The target was a PqqD family protein from the Terrabacteria group.

Target sequence: MKIKKGFVLRDVAGRSVVVATGAAAKKFRGMIMLNDTGKEIWIRLQKGMDQEEIIRSMAEDYEVSEEKVTADVQSLIGQMQENGFLEE

Starting nanobody, numbered sequentially along the chain: QVQLVESGGGMVQPGGSLRLSCAASGFIFSEYDMSWVRRAPGKGPEWVSDISYDGRQIWYADSVKGRFTISRDNAKNTLYLQMNSLKPEDTALYYCARSDGSPGMTIMHWGQGTQVTVSS

Predicted starting complex, target first:
């Protein structure tokens, strides 16, 4: 699954913010704020990883249970789908 | 589709007052907590105030406490911000915001904003 074009991740004063540009800005007025966990999921989605790849990668990289990572990944992806941020 | 339309901005002198309105459509307004967020020239967004879906829980940033009053009319799908004792530092583009959240990600939806300019 892939994030729609036009969402730009920026690091502002130690915080991760995503802004919509171009075509994305025509459909979404607002901004997206990410904590460290959210940023790591977002970056992996930008690389084109699927949900299973993201979960495995993060569980390994951060030495946390796949159960905890699964819940966070599923919640974030679900919210992105609901808001129309993902390509079909 | 979430639609939020802010209005009521303008130019005022220090010490003046303005009342901002936000018309909401595309969602069940009475089910969502709402916020006012502002963006001063050259700065990032600043949270101003929150109000719960039923209007019973209200929060203000320290910089506006005692001067600004948030309210909502769920029958009219409208959010308000009464701004009194305005200061030059209140100059900003003011946005009506609905926040959706999950662990790790907060999505703020807002409208075009309404400009408030406080200067002598």
């Amino acid at each position: 699954m892939k994030i729609k074009k036009g969402f730009v991740l920026r690091d502002v004063a130690g915080r991760s913010v995503v802004v919509a540009t171009g075509a994305a800005a025509k459909k979404f007025r607002g901004m997206i704020m990410l904590n460290d966990t959210g940023k790591e999921i977002w970056i992996r989605l930008q690389k084109g990883m699927d949900q299973e790849e993201i979960i495995r990668s993060m569980a390994e990289d951060y030495e946390v249970s796949e159960e905890k990572v699964t819940a966070d990944v599923q919640s974030l992806i679900g919210q992105m789908q609901e808001n129309g941020f993902l390509e079909e | 589709q979430v639609q939020l339309v802010e209005s009521g901005g303008g130019m005022v002198q220090p010490g003046g007052s303005l009342r901002l309105s936000c018309a909401a459509s595309g969602f069940i307004f009475s089910e969502y907590d709402m916020s006012w967020v502002r963006r001063a020239p050259g700065k990032g967004p600043e949270w101003v105030s929150d109000i719960s879906y039923d209007g019973r829980q209200i929060w203000y940033a320290d910089s506006v406490k005692g001067r600004f009053t948030i309210s909502r009319d769920n029958a009219k799908n409208t959010l308000y911000l009464q701004m009194n004792s305005l200061k030059p530092e209140d100059t900003a583009l003011y946005y009506c915001a609905r926040s959706d959240g999950s662990p790790g990600m907060t999505i703020m939806h807002w409208g075009q904003g309404t400009q408030v300019t406080v200067s002598s």

All structures and outcomes described here were predicted by computation, and none was measured.

## Trial 1: position 107

With asparagine in place of Ile107, the nanobody was predicted to bind the target far more weakly. In the starting design, which served as the first parent, this CDR3 isoleucine lay against target residues Phe28, Ile32, Gln79, Asn83 and Phe85. The variant could not be placed reliably on the target, probably because a polar amide suited this largely hydrophobic patch poorly.

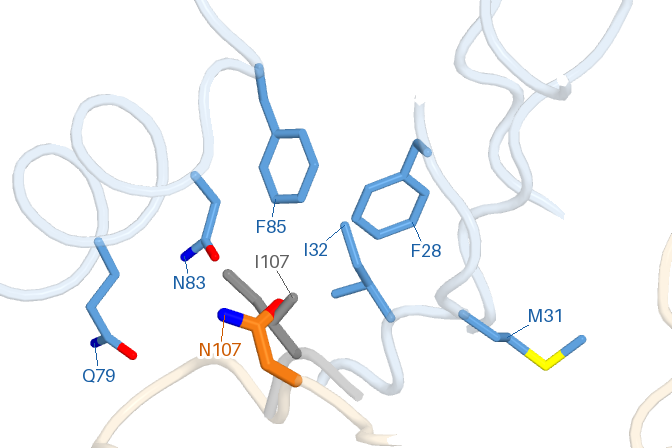
Asparagine (orange) in place of Ile107 (gray), with target residues including Phe28, Ile32 and Phe85 in blue. In every panel, a dashed line is a polar contact in that particular model; the text counts only contacts that most of the models share.

## Trial 2: position 107

When introduced into the parent, serine in place of Ile107 severely impaired predicted binding. Again, no dependable model of the complex emerged. Serine is small and polar, and presumably could not cover the target's Phe28 and Phe85 rings as isoleucine had.

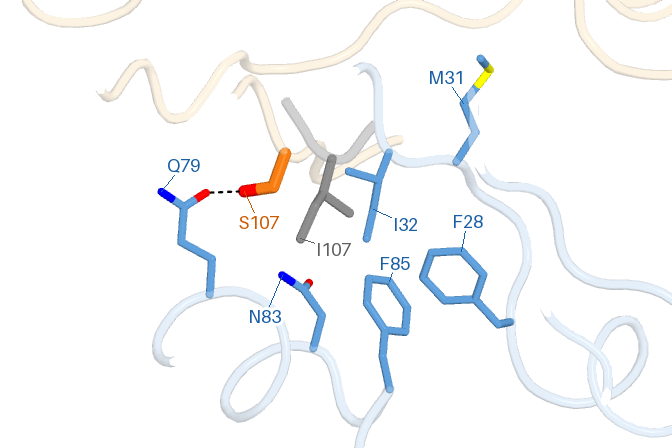
Serine in place of Ile107, beside target Phe28, Ile32 and Phe85.

## Trial 3: positions 100 and 106

The expected effect of serine in place of Asp100 and tyrosine in place of Thr106 was that binding became neither stronger nor weaker. Position 100 lost its backbone hydrogen bond to target Gln79, and binder Ile107 also lost touch with that residue. Tyr106, like threonine, rested against target Met33 and bonded to it backbone to backbone. Such bonds need no particular side chain, which may explain the tolerance. The parent was retained.

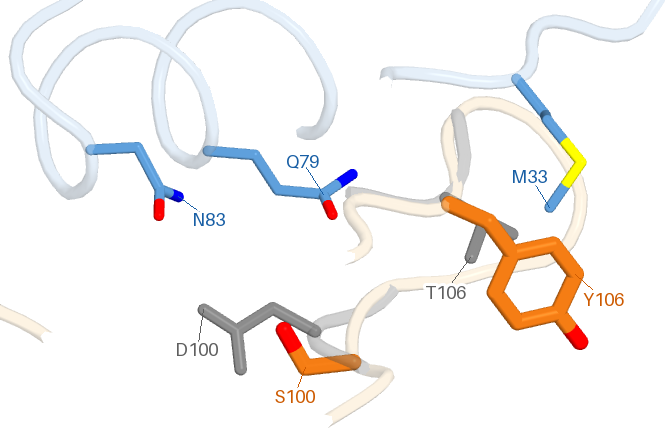
Serine in place of Asp100 and tyrosine in place of Thr106, with target Met33, Gln79 and Asn83.

## Trial 4: position 107

Compared with the parent, the variant with leucine in place of Ile107 was predicted to bind worse. Leucine still reached target Ile32, Gln79, Asn83 and Phe85, but no longer Phe28. The two side chains are equal in size, with leucine branching one carbon farther from the backbone, so the site appeared sensitive to shape as well as hydrophobicity.

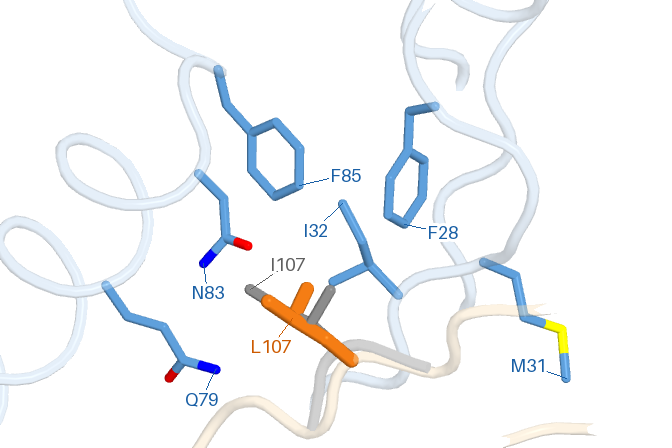
Leucine in place of Ile107, with target Phe28, Ile32, Asn83 and Phe85.

## Trial 5: positions 102 and 107

With tyrosine in place of Ser102 and lysine in place of Ile107, the nanobody was expected to bind far more weakly. Ser102 had formed a hydrogen bond to target Gln79, but the variant's placement was too uncertain to assign new contacts. A charge in the hydrophobic site of Ile107 was the likelier cause, although the two changes were not separated.

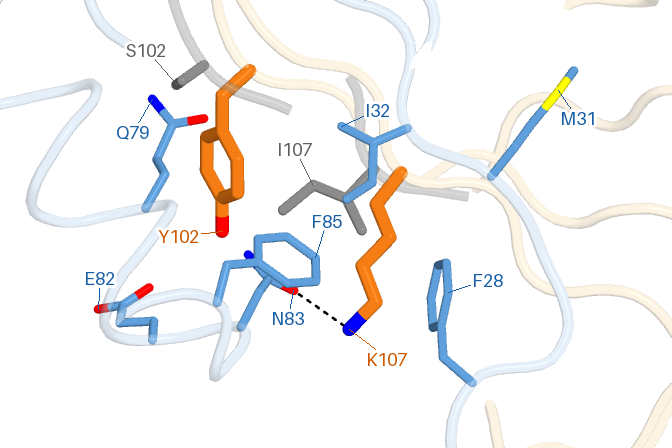
Tyrosine in place of Ser102 and lysine in place of Ile107, with target Phe28, Gln79, Glu82 and Phe85.

## Trial 6: positions 106 and 107

Introduced together, methionine in place of Thr106 and valine in place of Ile107 had little effect on predicted binding, and neither was kept. Met106 preserved the backbone bond to target Met33 but not the packing against it. Val107 touched only target Phe28 and Phe85, while binder Met105 gained contact with target Trp42. Valine branches at the β-carbon, as isoleucine does, and this shape may have let it meet both rings.

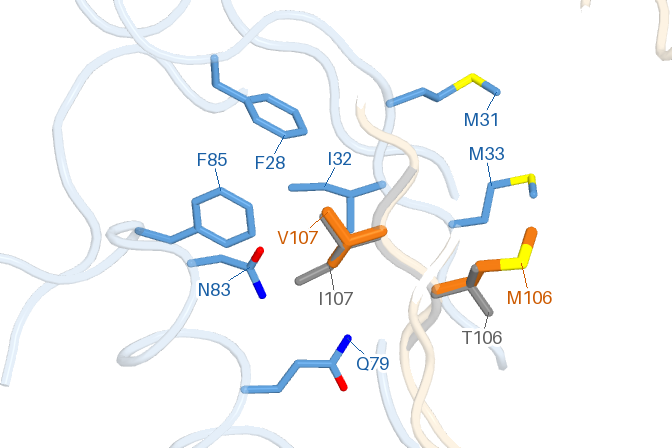
Methionine in place of Thr106 and valine in place of Ile107, with target Phe28, Met33 and Phe85.

## Trial 7: position 109

The computed result of phenylalanine in place of His109 was binding of about the same strength. Either ring lay against target Phe28, but phenylalanine could not reproduce the histidine's hydrogen bond to target Asn83. That bond therefore seemed dispensable. Histidine remained in the parent.

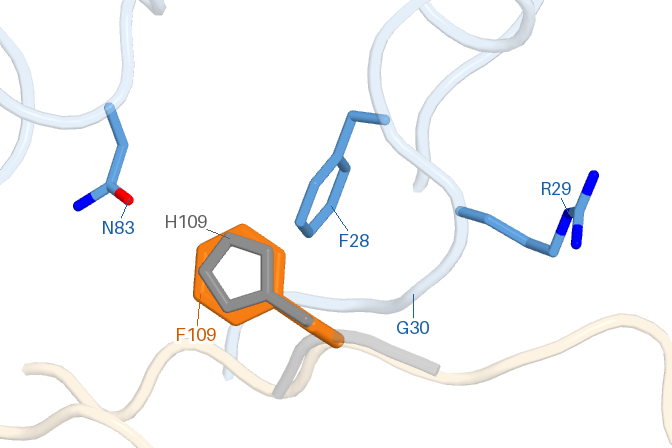
Phenylalanine in place of His109, near target Phe28 and Asn83.

## Trial 8: position 102

Relative to the parent, the variant with aspartate in place of Ser102 was predicted to bind about equally well. Aspartate formed a hydrogen bond to target Ser75 and now bonded to target Gln79 through the backbone, while binder Ile107 lost its Gln79 contact. This rearrangement brought no evident net gain and was not adopted.

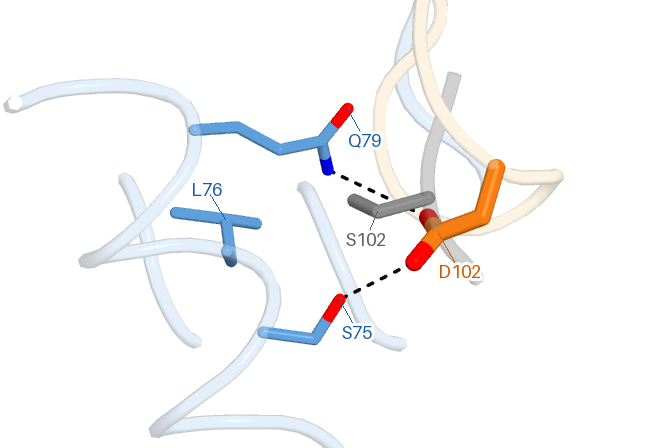
Aspartate in place of Ser102, with target Ser75, Leu76 and Gln79.

## Trial 9: position 102

With leucine in place of Ser102, the nanobody was expected to bind about as strongly as before. Packing against target Gln79 replaced the hydrogen bond to it. Binder Ile107 lost contact with target Ile32 and Gln79, as did binder His109 with target Phe28. Position 102 thus seemed to tolerate both charged and nonpolar side chains, and the parent stood.

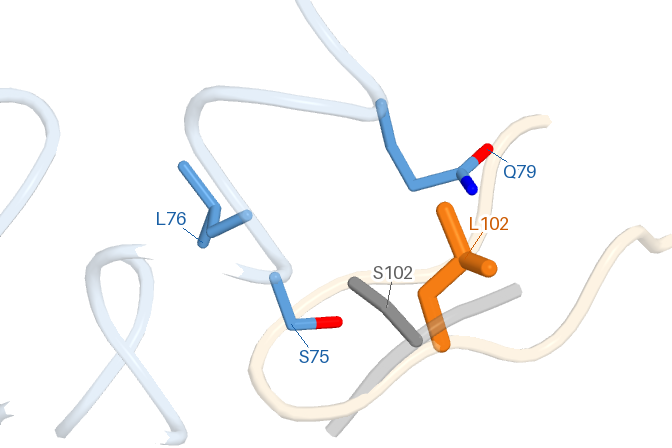
Leucine in place of Ser102, with target Ser75, Leu76 and Gln79.

## Trial 10: position 108

When introduced into the parent, phenylalanine in place of Met108 improved predicted binding. The backbone bond to target Met31 persisted, and the ring lay against both Met31 and Met33, whereas the old side chain had reached only Met33. Binder Trp47 also met target Met31, although binder Thr106 and His109 lost their packing on target Met33 and Phe28, respectively. Aromatic rings pair well with methionine, and spanning these neighbors on one face of a target strand plausibly supplied the gain. This variant became the parent.

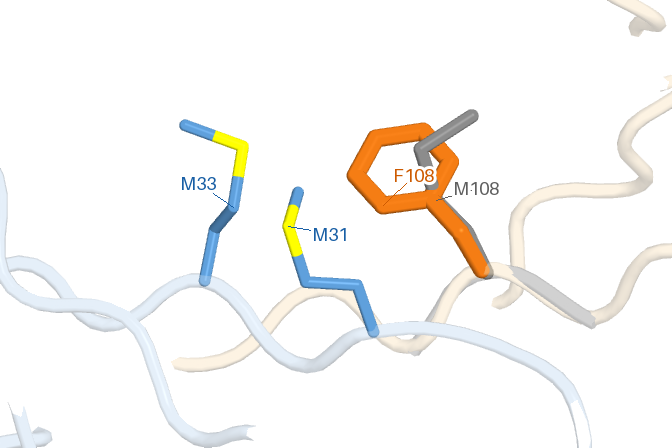
Phenylalanine in place of Met108, with target Met31 and Met33.

## Trial 11: positions 101 and 102

The predicted effect of asparagine in place of Gly101 and tyrosine in place of Ser102 was stronger binding. Gly101 had only grazed target Gln79, and Asn101 made no lasting contact. Ser102 had simply rested against Gln79 in this parent, whereas Tyr102 both packed against that helix residue and formed a hydrogen bond to it.

In the binder framework, Val37 gained contact with target Met31 and Pro45 with target Val19, while Trp47 left Met31. Binder Ile107 lost target Ile32, and binder His109 lost its bond to target Asn83. Tyrosine's double role offered one explanation, but neither change was tested alone. Both were carried forward.

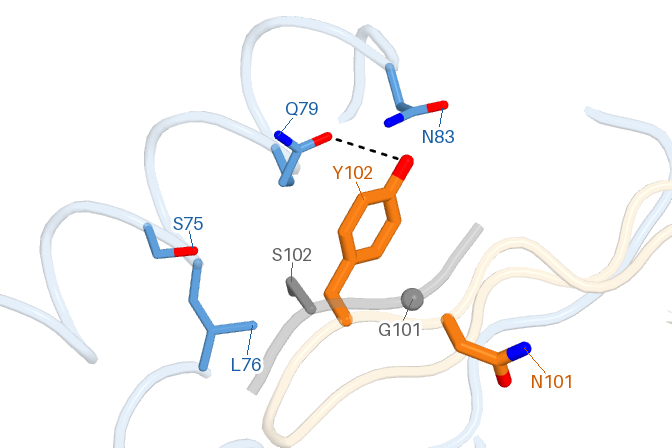
Asparagine in place of Gly101 and tyrosine in place of Ser102, with target Ser75, Gln79 and Asn83.

## Trial 12: positions 102 and 107

Against the new parent, the variant with phenylalanine in place of Tyr102 and histidine in place of Ile107 was predicted to bind far worse. Lacking the hydroxyl, Phe102 touched target Gln79 without bonding to it. His107 kept the contacts with target Phe28, Asn83 and Phe85 and even added a hydrogen bond to Asn83, while the framework shifts of the previous trial were reversed. A polar ring at 107 fitted the earlier pattern of losses, but the missing hydroxyl may also have mattered.

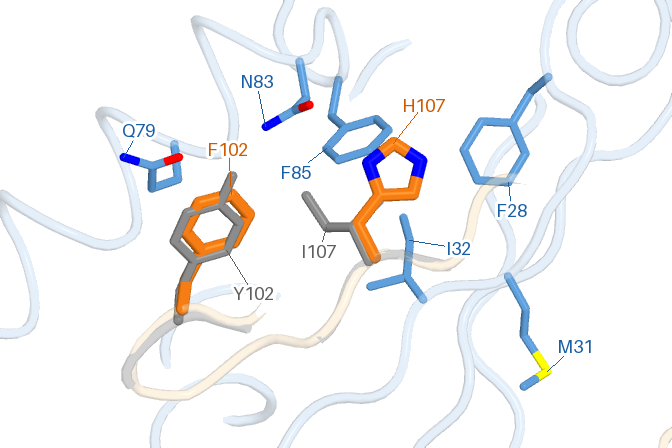
Phenylalanine in place of Tyr102 and histidine in place of Ile107, with target Phe28, Gln79, Asn83 and Phe85.

## Trial 13: position 101

With histidine in place of Asn101, the nanobody was predicted to bind more strongly. Neither residue touched the target consistently, so the contacts did not explain the gain. His101 joined Tyr102 and Phe108 in the parent.

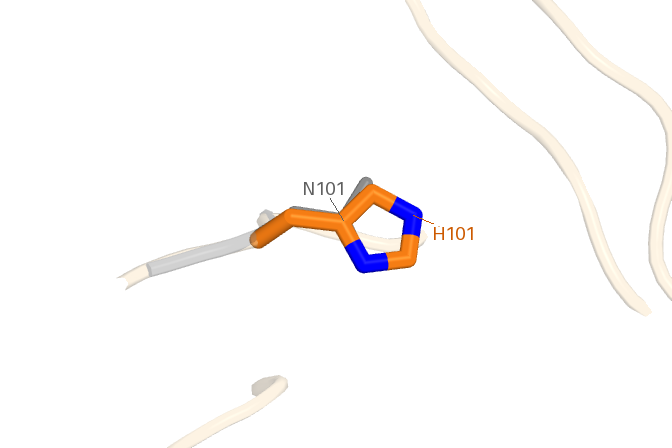
Histidine in place of Asn101, with no target residue near enough to be shown.

## Trial 14: position 104

Introducing tyrosine in place of Gly104 left predicted binding essentially unchanged. Tyrosine kept the backbone bond to target Asn35, lay against target Asn35, Thr37, Asp72 and Leu76, and formed a hydrogen bond to Asp72. Binder Pro103 gained a backbone bond to Asn35, but binder Met105 lost target Leu34, and binder Tyr102 switched its bond from target Gln79 to Asn83. The added contacts may have been offset by these shifts, and glycine was retained.

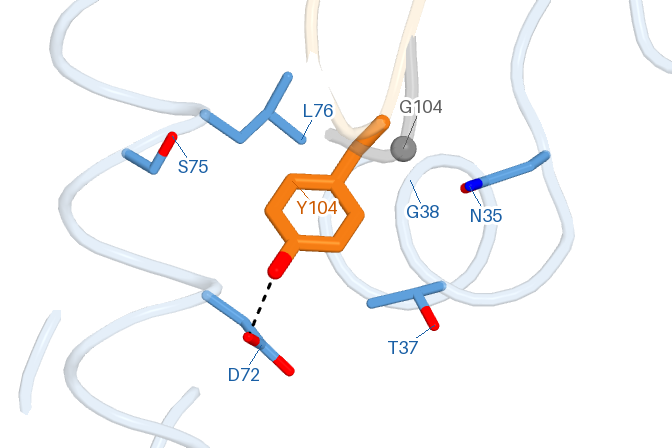
Tyrosine in place of Gly104, with target Asn35, Thr37, Asp72 and Leu76.

## Trial 15: position 57

Aspartate in place of Gln57 was predicted to make binding neither stronger nor weaker. This CDR2 position made no stable contact with the target in either form, so the new charge presumably had little to act on. The parent was unchanged.

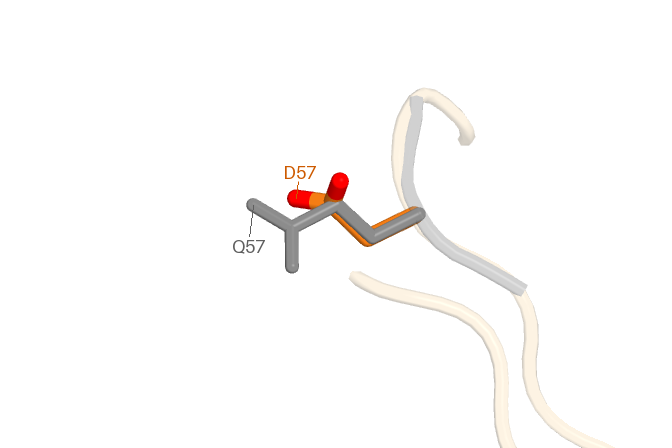
Aspartate in place of Gln57, with no target residue close enough to draw.

## Trial 16: position 105

Compared with the parent, the variant with leucine in place of Met105 was predicted to bind about equally well. Methionine had reached target Ile32 and Leu34 on the strand and Leu76 and Met80 on the helix. The shorter leucine met only Ile32 and Leu76, which apparently gave enough hydrophobic contact. Methionine was kept.

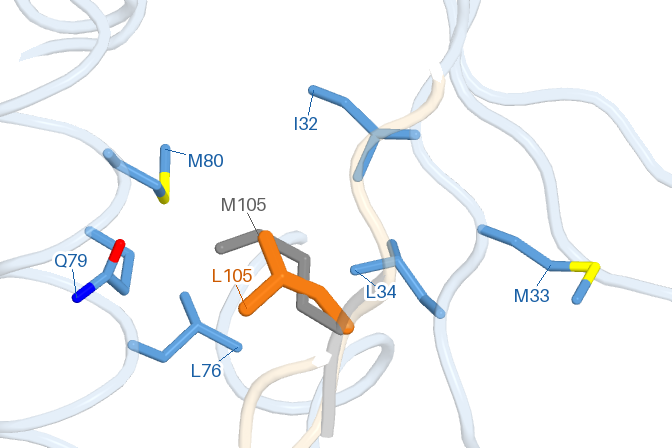
Leucine in place of Met105, with target Ile32, Leu34, Leu76 and Met80.

## Trial 17: positions 102 and 106

With asparagine in place of Tyr102 and valine in place of Thr106, the nanobody was expected to bind far more weakly. Asn102 touched target Gln79 but lost the hydrogen bond, while Val106 kept the backbone bond to target Met33. Framework residues Pro45, Glu46 and Trp47 parted from target Val19, Ala13 and Arg15, respectively. The earlier tolerance at 106 pointed toward the loss of tyrosine, though valine could not be excluded as a cause.

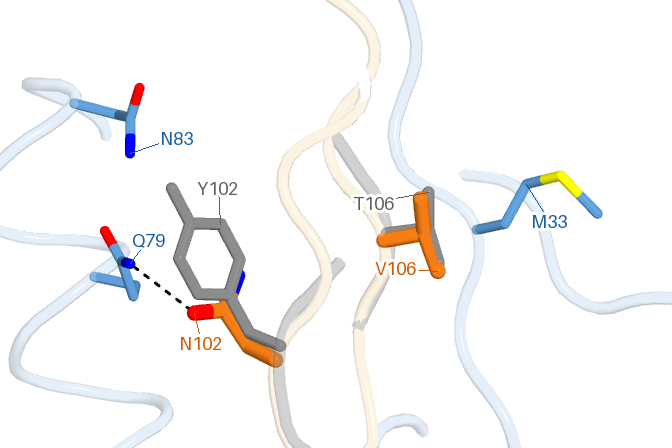
Asparagine in place of Tyr102 and valine in place of Thr106, with target Met33, Gln79 and Asn83.

## Trial 18: position 104

When introduced into the parent, alanine in place of Gly104 had no clear effect on predicted binding and was not kept. Alanine preserved the backbone bond to target Asn35 and touched target Thr37, while binder Pro103 gained a backbone bond to Asn35 and contact with target Ser75. Perhaps balancing this, binder Met105 lost target Leu34 and Met80, and binder Ile107 lost target Asn83.

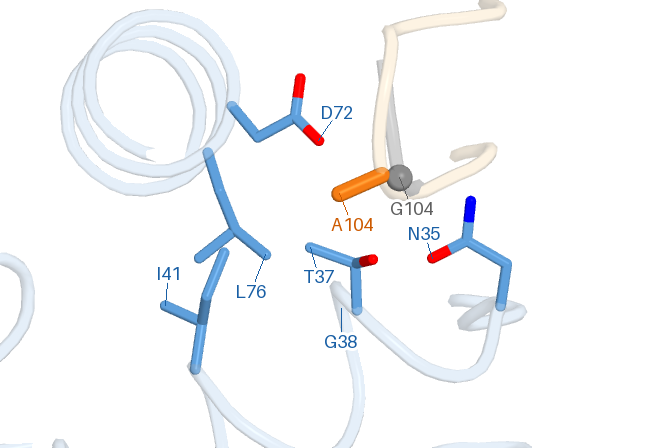
Alanine in place of Gly104, with target Asn35, Thr37 and Leu76.

## Trial 19: position 108

The effect of tyrosine in place of Phe108 was that predicted binding became weaker. Tyrosine kept the backbone bond to target Met31 and the packing against Met31 and Met33, and only the contact between binder Glu46 and target Ala13 disappeared. The contacts explained little, although a hydroxyl may have been costly to shield from water beside the methionines. Phenylalanine stayed.

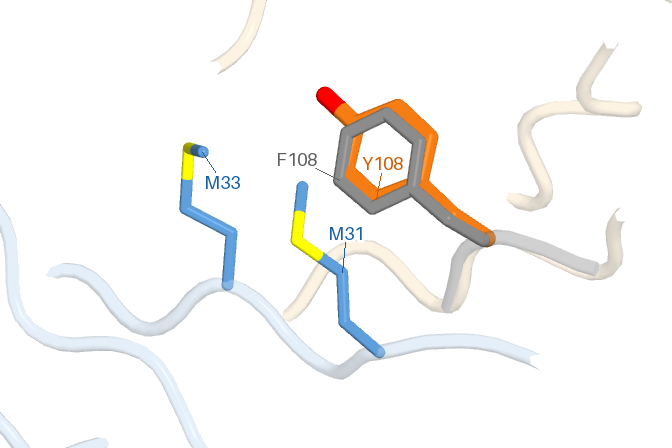
Tyrosine in place of Phe108, with target Met31 and Met33.

## The resulting design

The best design was that of trial 13, which carried His101, Tyr102 and Phe108 and was predicted to bind far better than the starting nanobody.

Final sequence: QVQLVESGGGMVQPGGSLRLSCAASGFIFSEYDMSWVRRAPGKGPEWVSDISYDGRQIWYADSVKGRFTISRDNAKNTLYLQMNSLKPEDTALYYCARSDHYPGMTIFHWGQGTQVTVSS

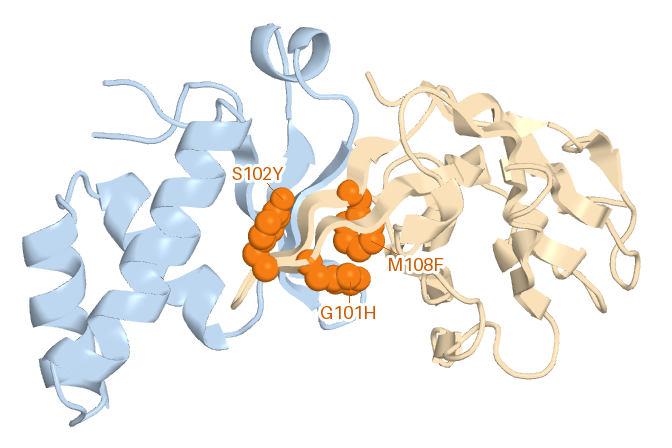
The final complex, with the target in pale blue, the binder in pale orange and the side chains that differ from the start as orange spheres.

The predictions favored a binder whose CDR3 ran alongside a target strand, with the backbones of binder residues 104, 106, 108 and 110 bonded to target Asn35, Met33, Met31 and Arg29. Framework residues Val37, Pro45, Glu46, Trp47 and Trp110 added packing around this pairing.

Among side chains, they favored a β-branched hydrophobic residue at 107 against target Phe28 and Phe85, phenylalanine at 108 across target Met31 and Met33, and methionine or leucine at 105 between strand and helix. Tyrosine at 102, facing target Gln79, was supported only by paired changes, and histidine at 101 helped for no visible reason. The changes tried at 57, 104 and 109 made little difference. The predictions argued most strongly against polar or charged residues at 107, and also against leucine there, tyrosine at 108 and, less certainly, giving up Tyr102.